# Mutating a nanobody against an archaeal lipid A 3-O-deacylase

## The starting design

The starting design was a 124-residue nanobody directed at an archaeal lipid A 3-O-deacylase, of which the sequence below may be a single domain.

Target sequence: MRKGNIYGKIPKKLPKELFNTIISGNKIKIERIVSKKHKSPKGYWYDQNENEFVMILKGNAELTFIVNKKFKKLKMRKGNYVNIPSHLKHRVDKTSKETVWLAIFY

Starting nanobody: QVQLQESGGGLVQAGGSLRLSCAASEHTVSINAVGWFRQAPGKEREFVAAINWSGGSTYYADSVKGRFTISRDNAKRTQYLQMSSLKPEDTAVYYCAAARFSHRLFYDDGYDYWGQGTQVTVSS

Structure prediction before any mutation:
Amino acid sequence: MRKGNIYGKIPKKLPKELFNTIISGNKIKIERIVSKKHKSPKGYWYDQNENEFVMILKGNAELTFIVNKKFKKLKMRKGNYVNIPSHLKHRVDKTSKETVWLAIFY
Amino acid sequence: QVQLQESGGGLVQAGGSLRLSCAASEHTVSINAVGWFRQAPGKEREFVAAINWSGGSTYYADSVKGRFTISRDNAKRTQYLQMSSLKPEDTAVYYCAAARFSHRLFYDDGYDYWGQGTQVTVSS
């Protein structure tokens, strides 16, 4: 049995986003992500094989998607979630001083 | 369990080319991405290139863009890094890596399996 606290063990300084694997199975991966004003690298668009359910547990963020060749922005705050289908191109354009995410890849 | 073995490293003069190969053992694991990282002495391991096989999306560090090409031969369970226009600052141990999930390719913690590394030395 493994247990923890999603808000625990967050360093004060993060030179890059912190990714912690909570569960790593054959067909599912669950991560905590901690961002401190980090955003996606310039020119980088996520285009992943997996569906991704992601939820904001603390702070806020702004995601940008490419839908029908147009940029579509989504602002997220605590309690908001989105399910990102496989191969939907997206990036993170803003995060707050401390943004805590729960992400599930399936 | 997937075992990865790099080959093709060595000494090359600046401006030269090398092709690195990474062979994977026979396995039943579904691999969705492959990548290359490098580590120079006294430095942290850094991202070089990755390929996500869906749609053929490729990713390159800015320092190698236009000079390096990543590719994959699924029939041979082998991936390649073609390196051209090599510079002395490309000198490093190069590691191949494989990931079950393709969601985080720029960071080494997104990869599940790693090779032992192959030395590339670029002389001036």

Every binding outcome comes from a predicted interface, and the structures too were computed rather than measured. Numbering is sequential along each chain and follows no antibody scheme.

The nanobody sat against strands and loops of the target, mainly through CDR3. Its R100 hydrogen-bonded to target S24 and the G25 backbone, while F101 lay against target K27, I28, K29, E50 and F105. Binder S102 hydrogen-bonded to target N49 and E50, and both H103 and R104 engaged target E31. Further along the loop, F106 rested on target P41 and Y44, and Y107 on target K16 and F19.

From CDR1 and CDR2, N32, N52, S54 and S57 made hydrogen bonds around target D47, N49 and H87, and binder Y59 leaned on target Y44.

## S54K/S102T

The S54K/S102T variant was predicted to bind better than the starting design and became the running best. In CDR2, S54 had hydrogen-bonded to target H87, whereas K54 lay against target N49. In CDR3, T102 kept the serine's hydrogen bonds to target E50 and the N49 backbone, and added packing against N49.

Threonine retains a hydroxyl while adding a methyl group. Closer packing around target N49 may have outweighed the loss of binder N32's contacts there and of binder N52's bond to the target D47 backbone, although neither mutation was tested alone.

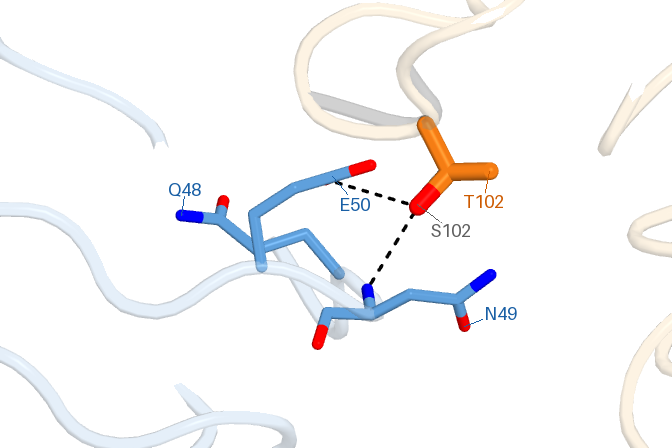
S102T beside target Q48, N49 and E50, with the old side chain in gray, the new one in orange and target residues in blue. Only one of the repeated predictions is pictured each time, with dashes for its possible hydrogen bonds; the text goes by what most predictions agree on, which may be fewer bonds.

## F101Y/T102N/H103Q/D108S

With F101Y/T102N/H103Q/D108S, predicted binding was greatly reduced, and the variant was dropped. Binder F101 and H103 had both packed against target K29 and F105, with T102 between them holding target N49 and E50. Binder D108 had no stable contact. The variant could not be placed reliably, so its contacts are unknown, but changing three consecutive interface residues probably disturbed the fit of CDR3.

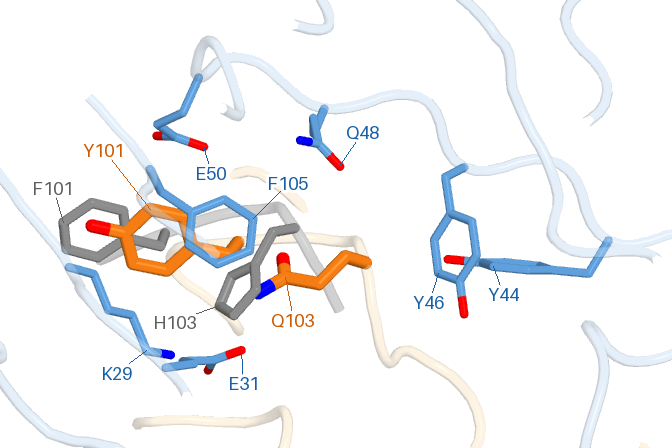
H103Q and F101Y with target K29, E31, Q48, E50 and F105.

## R100K/T102S

R100K/T102S underperformed the running best in silico and was not kept. K100 only grazed the target, losing the arginine's hydrogen bonds to S24 and the G25 backbone. Lysine is shorter and lacks the broad guanidinium group that can bridge neighboring acceptors. Binder S102 preserved the threonine's hydrogen bonds but gave up its packing on target N49. Either loss could explain the result, which new bonds from binder N32 and N52 did not offset.

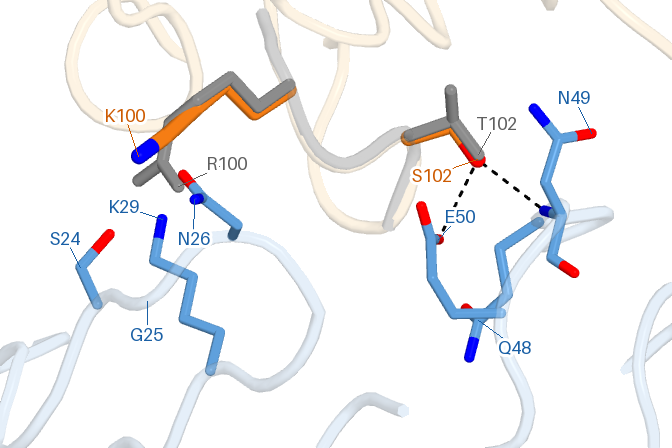
T102S and R100K with target S24, G25, N49 and E50.

## T102P/D109E

The calculation strongly disfavored T102P/D109E, leaving the running best in place. Binder T102 had bonded to target E50 through both side chain and backbone, and D109 had rested on target F19. No dependable arrangement emerged for the variant. Proline has neither a hydroxyl nor a backbone NH and restricts loop shape, making it a likelier cause than the conservative change at 109.

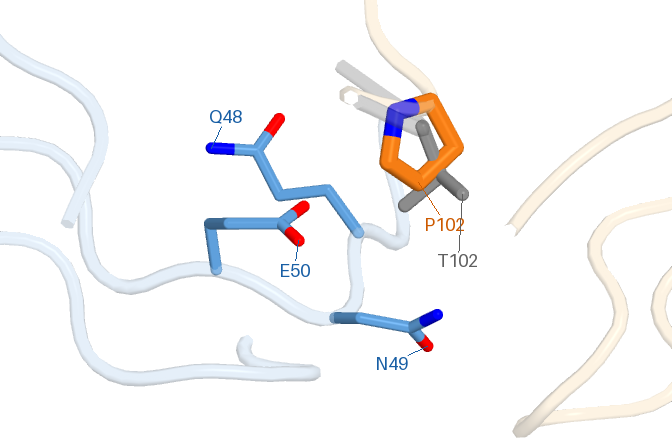
T102P with target Q48, N49 and E50.

## F101I/T102V

F101I/T102V was predicted to bind far worse and was discarded. The model gave no trustworthy pose, so only chemistry suggests why. Isoleucine cannot reproduce the flat ring that lay along target K27, I28 and K29. Valine has the shape of threonine but lacks its hydroxyl, a poor match for polar target N49 and E50.

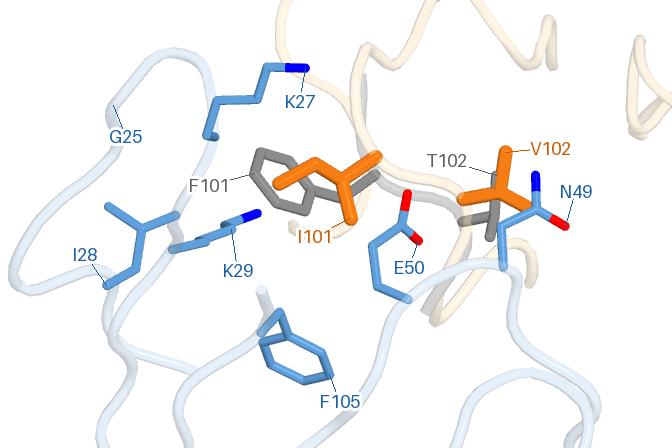
F101I and T102V with target K27, I28, K29, N49, E50 and F105.

## N52S/F101N/R104K/D112M

The combination N52S/F101N/R104K/D112M was predicted to impair binding severely and was set aside. In the running best, N52 bonded to target N49, R104 lay on target F19 and formed a salt bridge with E31, and D112 was peripheral. The variant's position was too uncertain to read contacts from. Replacing the ring of binder F101 with a small amide plausibly cost much of its packing, but the other mutations may have contributed.

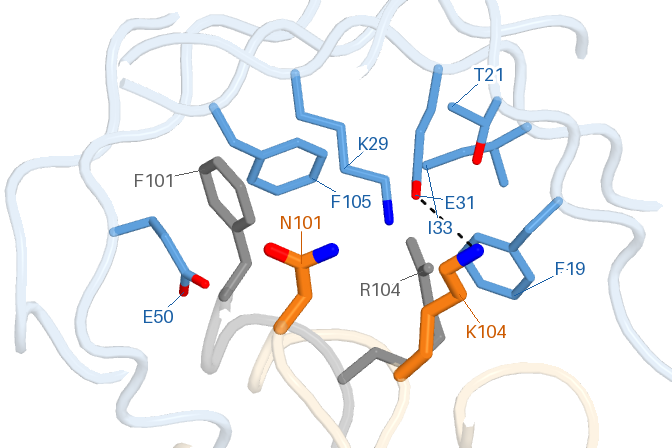
F101N and R104K with target F19, K29, E31, E50 and F105.

## N52I/D109E

After N52I/D109E, predicted binding was essentially unchanged, and the running best was retained. Binder I52 lost the asparagine's hydrogen bond to target N49. The longer E109 stayed on target F19 and reached target K16 to form a salt bridge, while the backbones of binder Y60 and D62 gained bonds to target Y44.

The gains and losses may have cancelled, or each may have mattered little. That D109E was tolerated here points to proline as the main problem in T102P/D109E.

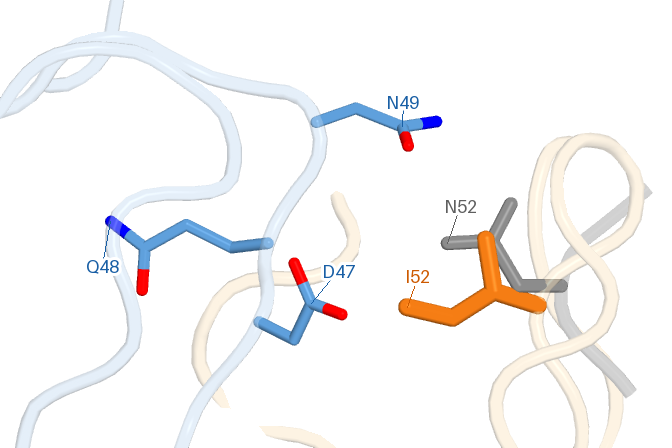
N52I with target D47, Q48 and N49.

## T102S/Y107P/D109N/D112E

T102S/Y107P/D109N/D112E underperformed by a wide margin in silico and was rejected. Binder S102 kept hydrogen bonds to target N49 and E50 but again lost packing, and N109 only brushed target F19. Binder positions 107 and 112 had little contact before or after. These modest changes do not readily explain so large a drop; proline at 107 may have altered the conformations open to CDR3.

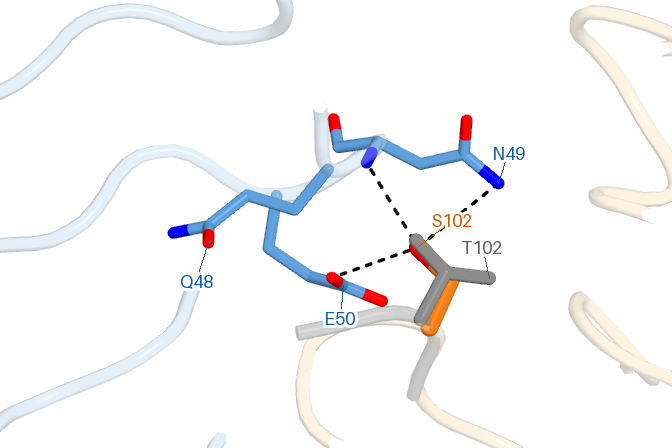
T102S with target Q48, N49 and E50.

## N32D/H103G

Predicted binding was sharply reduced by N32D/H103G, so neither mutation was kept. Binder H103 had fitted against target K29, Q48 and F105 while hydrogen-bonding to E31. Glycine, with no side chain, left only glancing contacts. In CDR1, D32 brought a negative charge close to target E50. Both lost packing and repulsion are plausible causes, and new contacts from binder R104, including a salt bridge to target E52, did not compensate.

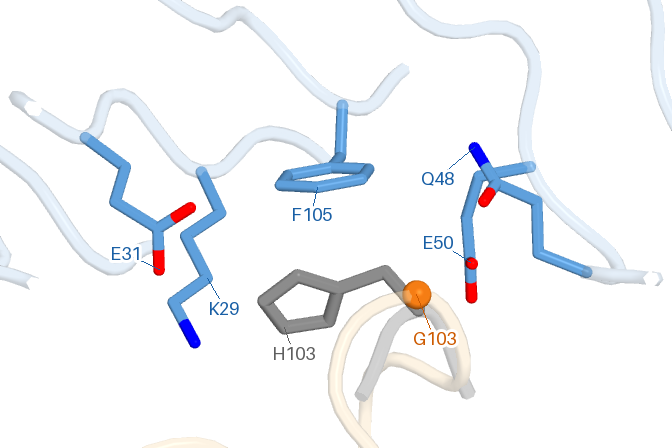
H103G with target K29, E31, Q48, E50 and F105.

## F106I/D109H

F106I/D109H was favored by the calculation and became the running best, joining S54K/S102T. Binder F106 had by now rested on target Y44 alone, whereas I106 met both P41 and Y44. Binder H109 extended the aspartate's packing from target F19 to N20 and hydrogen-bonded to target T21 and E31. Binder Y59 and Y107 also regained contact with target Y44 and F19, respectively.

Histidine offers a ring for packing and can donate a hydrogen bond to a glutamate that aspartate would repel. This probably suited the site, although I106 may share the credit.

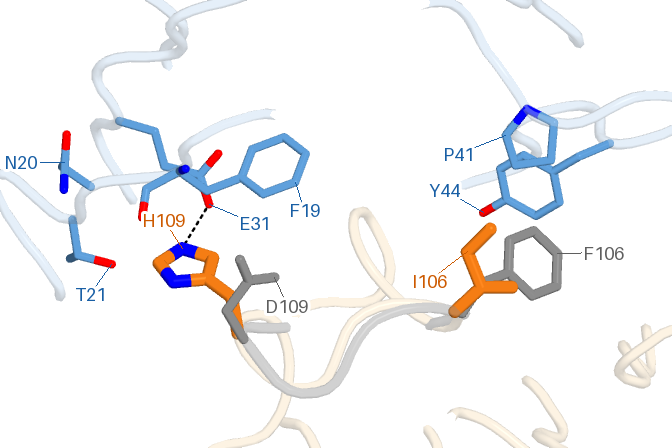
D109H and F106I with target F19, N20, T21, E31, P41 and Y44.

## N52V/K54Q/S57Y/H109F

The N52V/K54Q/S57Y/H109F variant was predicted to bind much worse than the new running best and was dropped. Binder F109 still lay on target F19 but lost the packing on N20 and the bonds to T21 and E31, suggesting that a ring alone was insufficient. In CDR2, V52 and Q54 loosened the hold on target N49, and Y57, like the serine before it, scarcely reached target D47. The penalty may therefore have come from both loops.

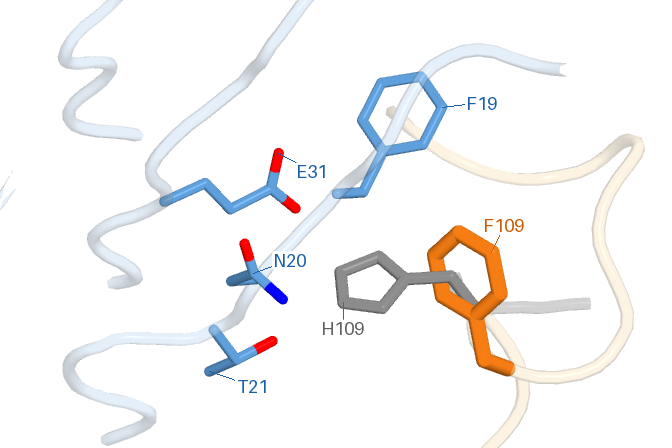
H109F with target F19, N20, T21 and E31.

## N32K/W53L/Y59R/Y107W

N32K/W53L/Y59R/Y107W outperformed the running best in silico, and all four mutations were carried forward. Where binder Y107 had packed only on target F19, the larger indole of W107 spread across target F19, P41, Y44 and Y46. Binder R59 stayed against target Y44 and added a hydrogen bond to the W45 backbone, while binder I106 lost its contact with target P41.

Fuller coverage of this aromatic patch and the new backbone bond are the likeliest explanations. Binder K32 only skimmed target N49 and L53 had no stable contact, just like the residues they replaced.

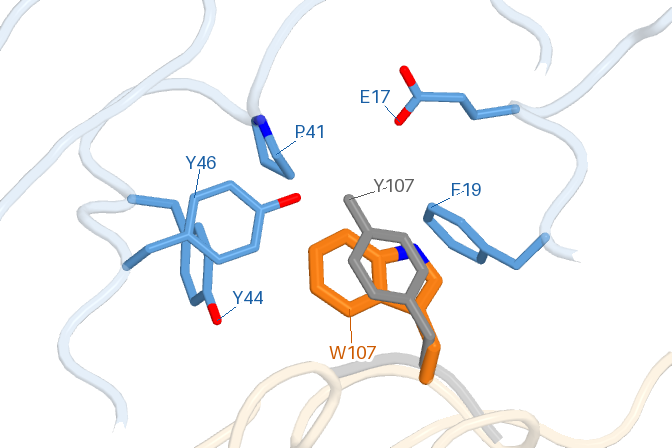
Y107W with target F19, P41, Y44 and Y46.

## R59Q/R104P

R59Q/R104P was strongly disfavored by the calculation and went no further. Binder R104 had packed on target F19, paired with E31 and hydrogen-bonded to Y46; proline merely rested against Y46. The shorter Q59 lost the bond to target W45 and most of its contact with Y44. Binder H103 also let go of target K29 and E31, and binder W107 of target F19, suggesting a disturbance that spread along CDR3.

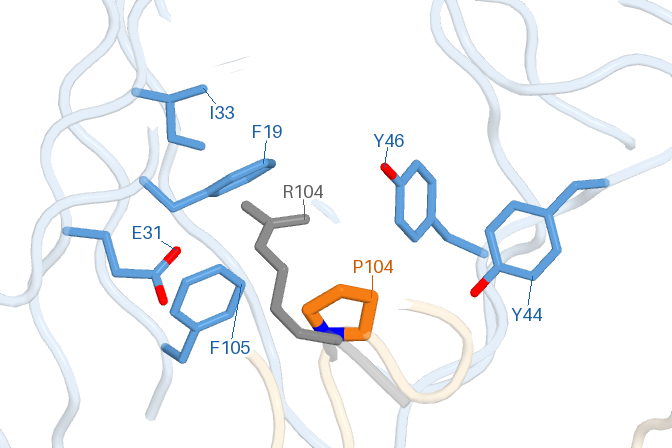
R104P with target F19, E31, Y44 and Y46.

## F101A/H109T

For F101A/H109T, predicted binding was greatly reduced, and the running best stood. Alanine's methyl group could not cover target K27, I28 and K29 and hardly reached E50. Binder T109 kept none of the histidine's contacts with target F19, N20, T21 and E31. The salt bridge from framework E44 to target K16 disappeared too. Shrinking both side chains probably loosened CDR3 at separate anchor points.

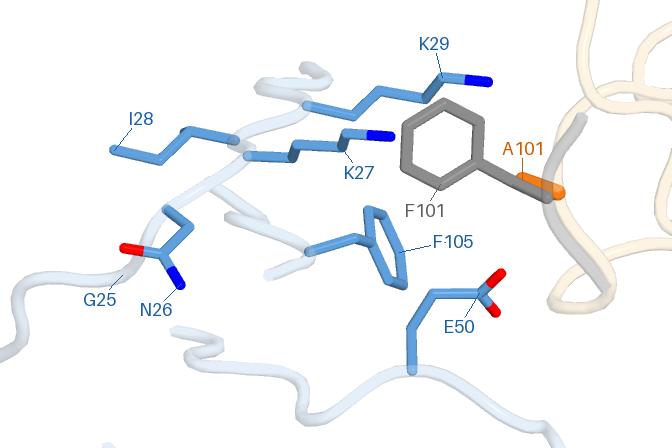
F101A with target K27, I28, K29, E50 and F105.

## R100W/T102Y

R100W/T102Y was predicted to impair binding heavily and was not adopted. Binder R100 had bonded to target S24 and G25, and T102 to target N49 and E50. No reliable complex was obtained with the aromatic replacements. Tyrosine carries its hydroxyl much farther from the backbone than threonine does, and both bulky rings may have been hard to accommodate at these polar sites.

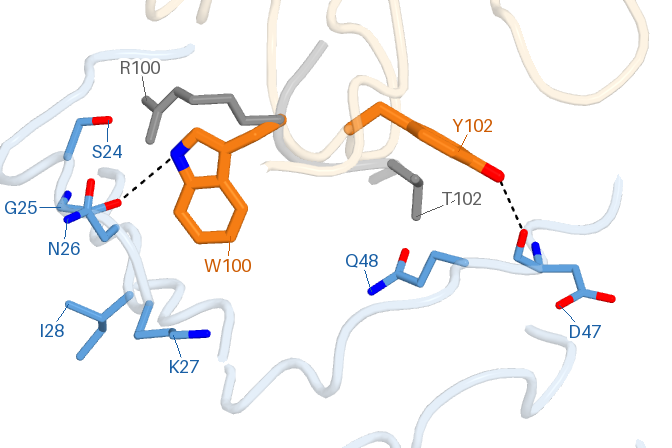
R100W and T102Y with target S24, G25, N26, D47 and Q48.

## T102G/H103Y

The T102G/H103Y variant underperformed badly in silico and was discarded. Binder G102 kept only backbone hydrogen bonds to target N49 and E50. Y103 appeared well engaged, retaining the histidine's packing partners and bonding to target K29 and E31. However, binder R104 lost its bond to target Y46, and H109 its contacts with target N20 and T21. Glycine's flexibility or tyrosine's bulk may have shifted the loop, so rich contacts at one residue need not mean a better interface.

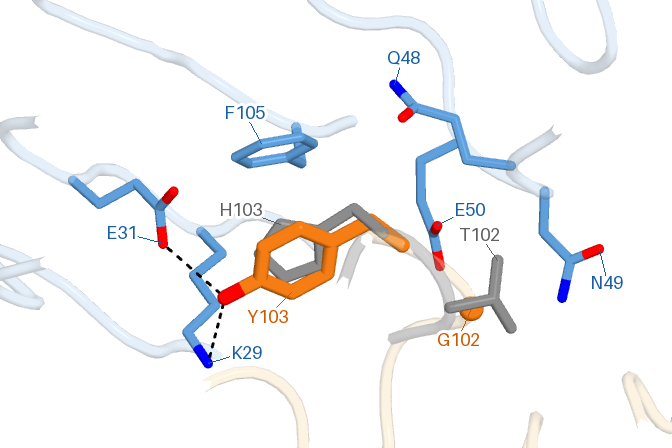
H103Y and T102G with target K29, E31, Q48, N49, E50 and F105.

## I106S/D112K

I106S/D112K was predicted to bind far worse and was not kept. Binder S106 still touched target Y44 and even added a hydrogen bond to it. Binder D112 had lain just within reach of target S24 and K29, whereas K112 made no lasting contact, and binder R104 lost its bond to target Y46. The contacts explain the size of the drop poorly. Reduced hydrophobic surface at 106, or charge reversal near target K29, may have contributed.

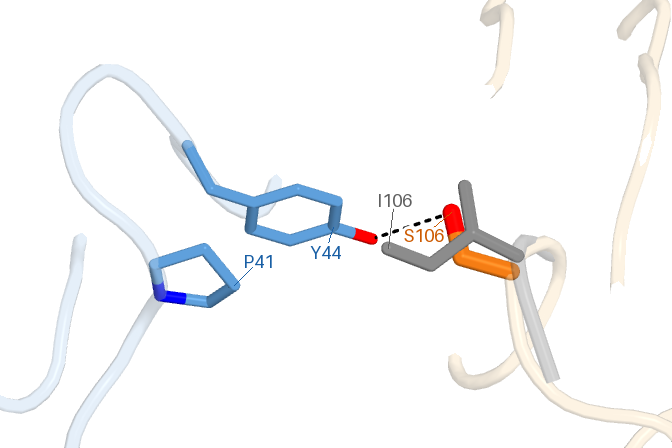
I106S with target P41 and Y44.

## The final design

The best design overall carried N32K/W53L/S54K/Y59R/S102T/F106I/Y107W/D109H. It was predicted to bind far better than the starting nanobody, and its interface was modelled with confidence.

Final nanobody: QVQLQESGGGLVQAGGSLRLSCAASEHTVSIKAVGWFRQAPGKEREFVAAINLKGGSTRYADSVKGRFTISRDNAKRTQYLQMSSLKPEDTAVYYCAAARFTHRLIWDHGYDYWGQGTQVTVSS

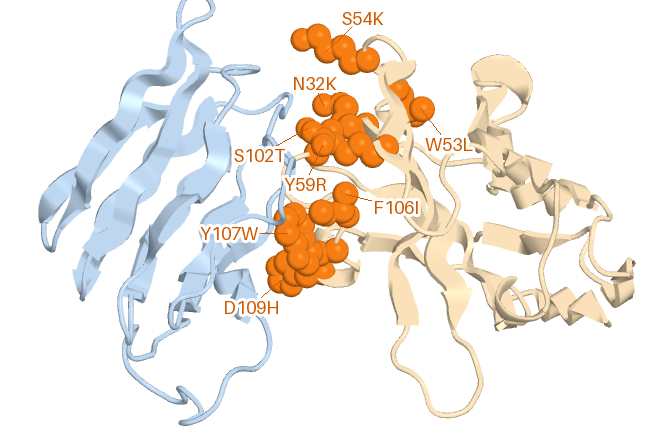
The whole final complex, with the target in pale blue, the binder in pale orange and side chains that differ from the start as orange spheres.

## What this target wants from a binder

The predictions favor an interface carried by CDR3, although mutations always came in groups and single-position preferences remain inferences. They favor arginine at binder 100 for target S24 and G25, phenylalanine at 101 across target K27 to K29, and a small hydroxyl-bearing residue, preferably threonine, at 102 for target N49 and E50. Acidic target E31 is best met by hydrogen-bond donors and positive charge, supplied by binder H103, R104 and H109.

For the target's patch of F19, P41, Y44 and Y46, the calculations favor hydrophobic coverage from binder I106 and W107. CDR2 lends support, with R59 reaching the target W45 backbone and N52 and K54 meeting target N49.

The predictions argue against proline or glycine in the contacting stretch of CDR3, replacement of F101, bulky rings at 100 and 102, and phenylalanine or threonine in place of H109. Charges that approach like charges on the target, such as aspartate at binder 32 near target E50, also appear best avoided.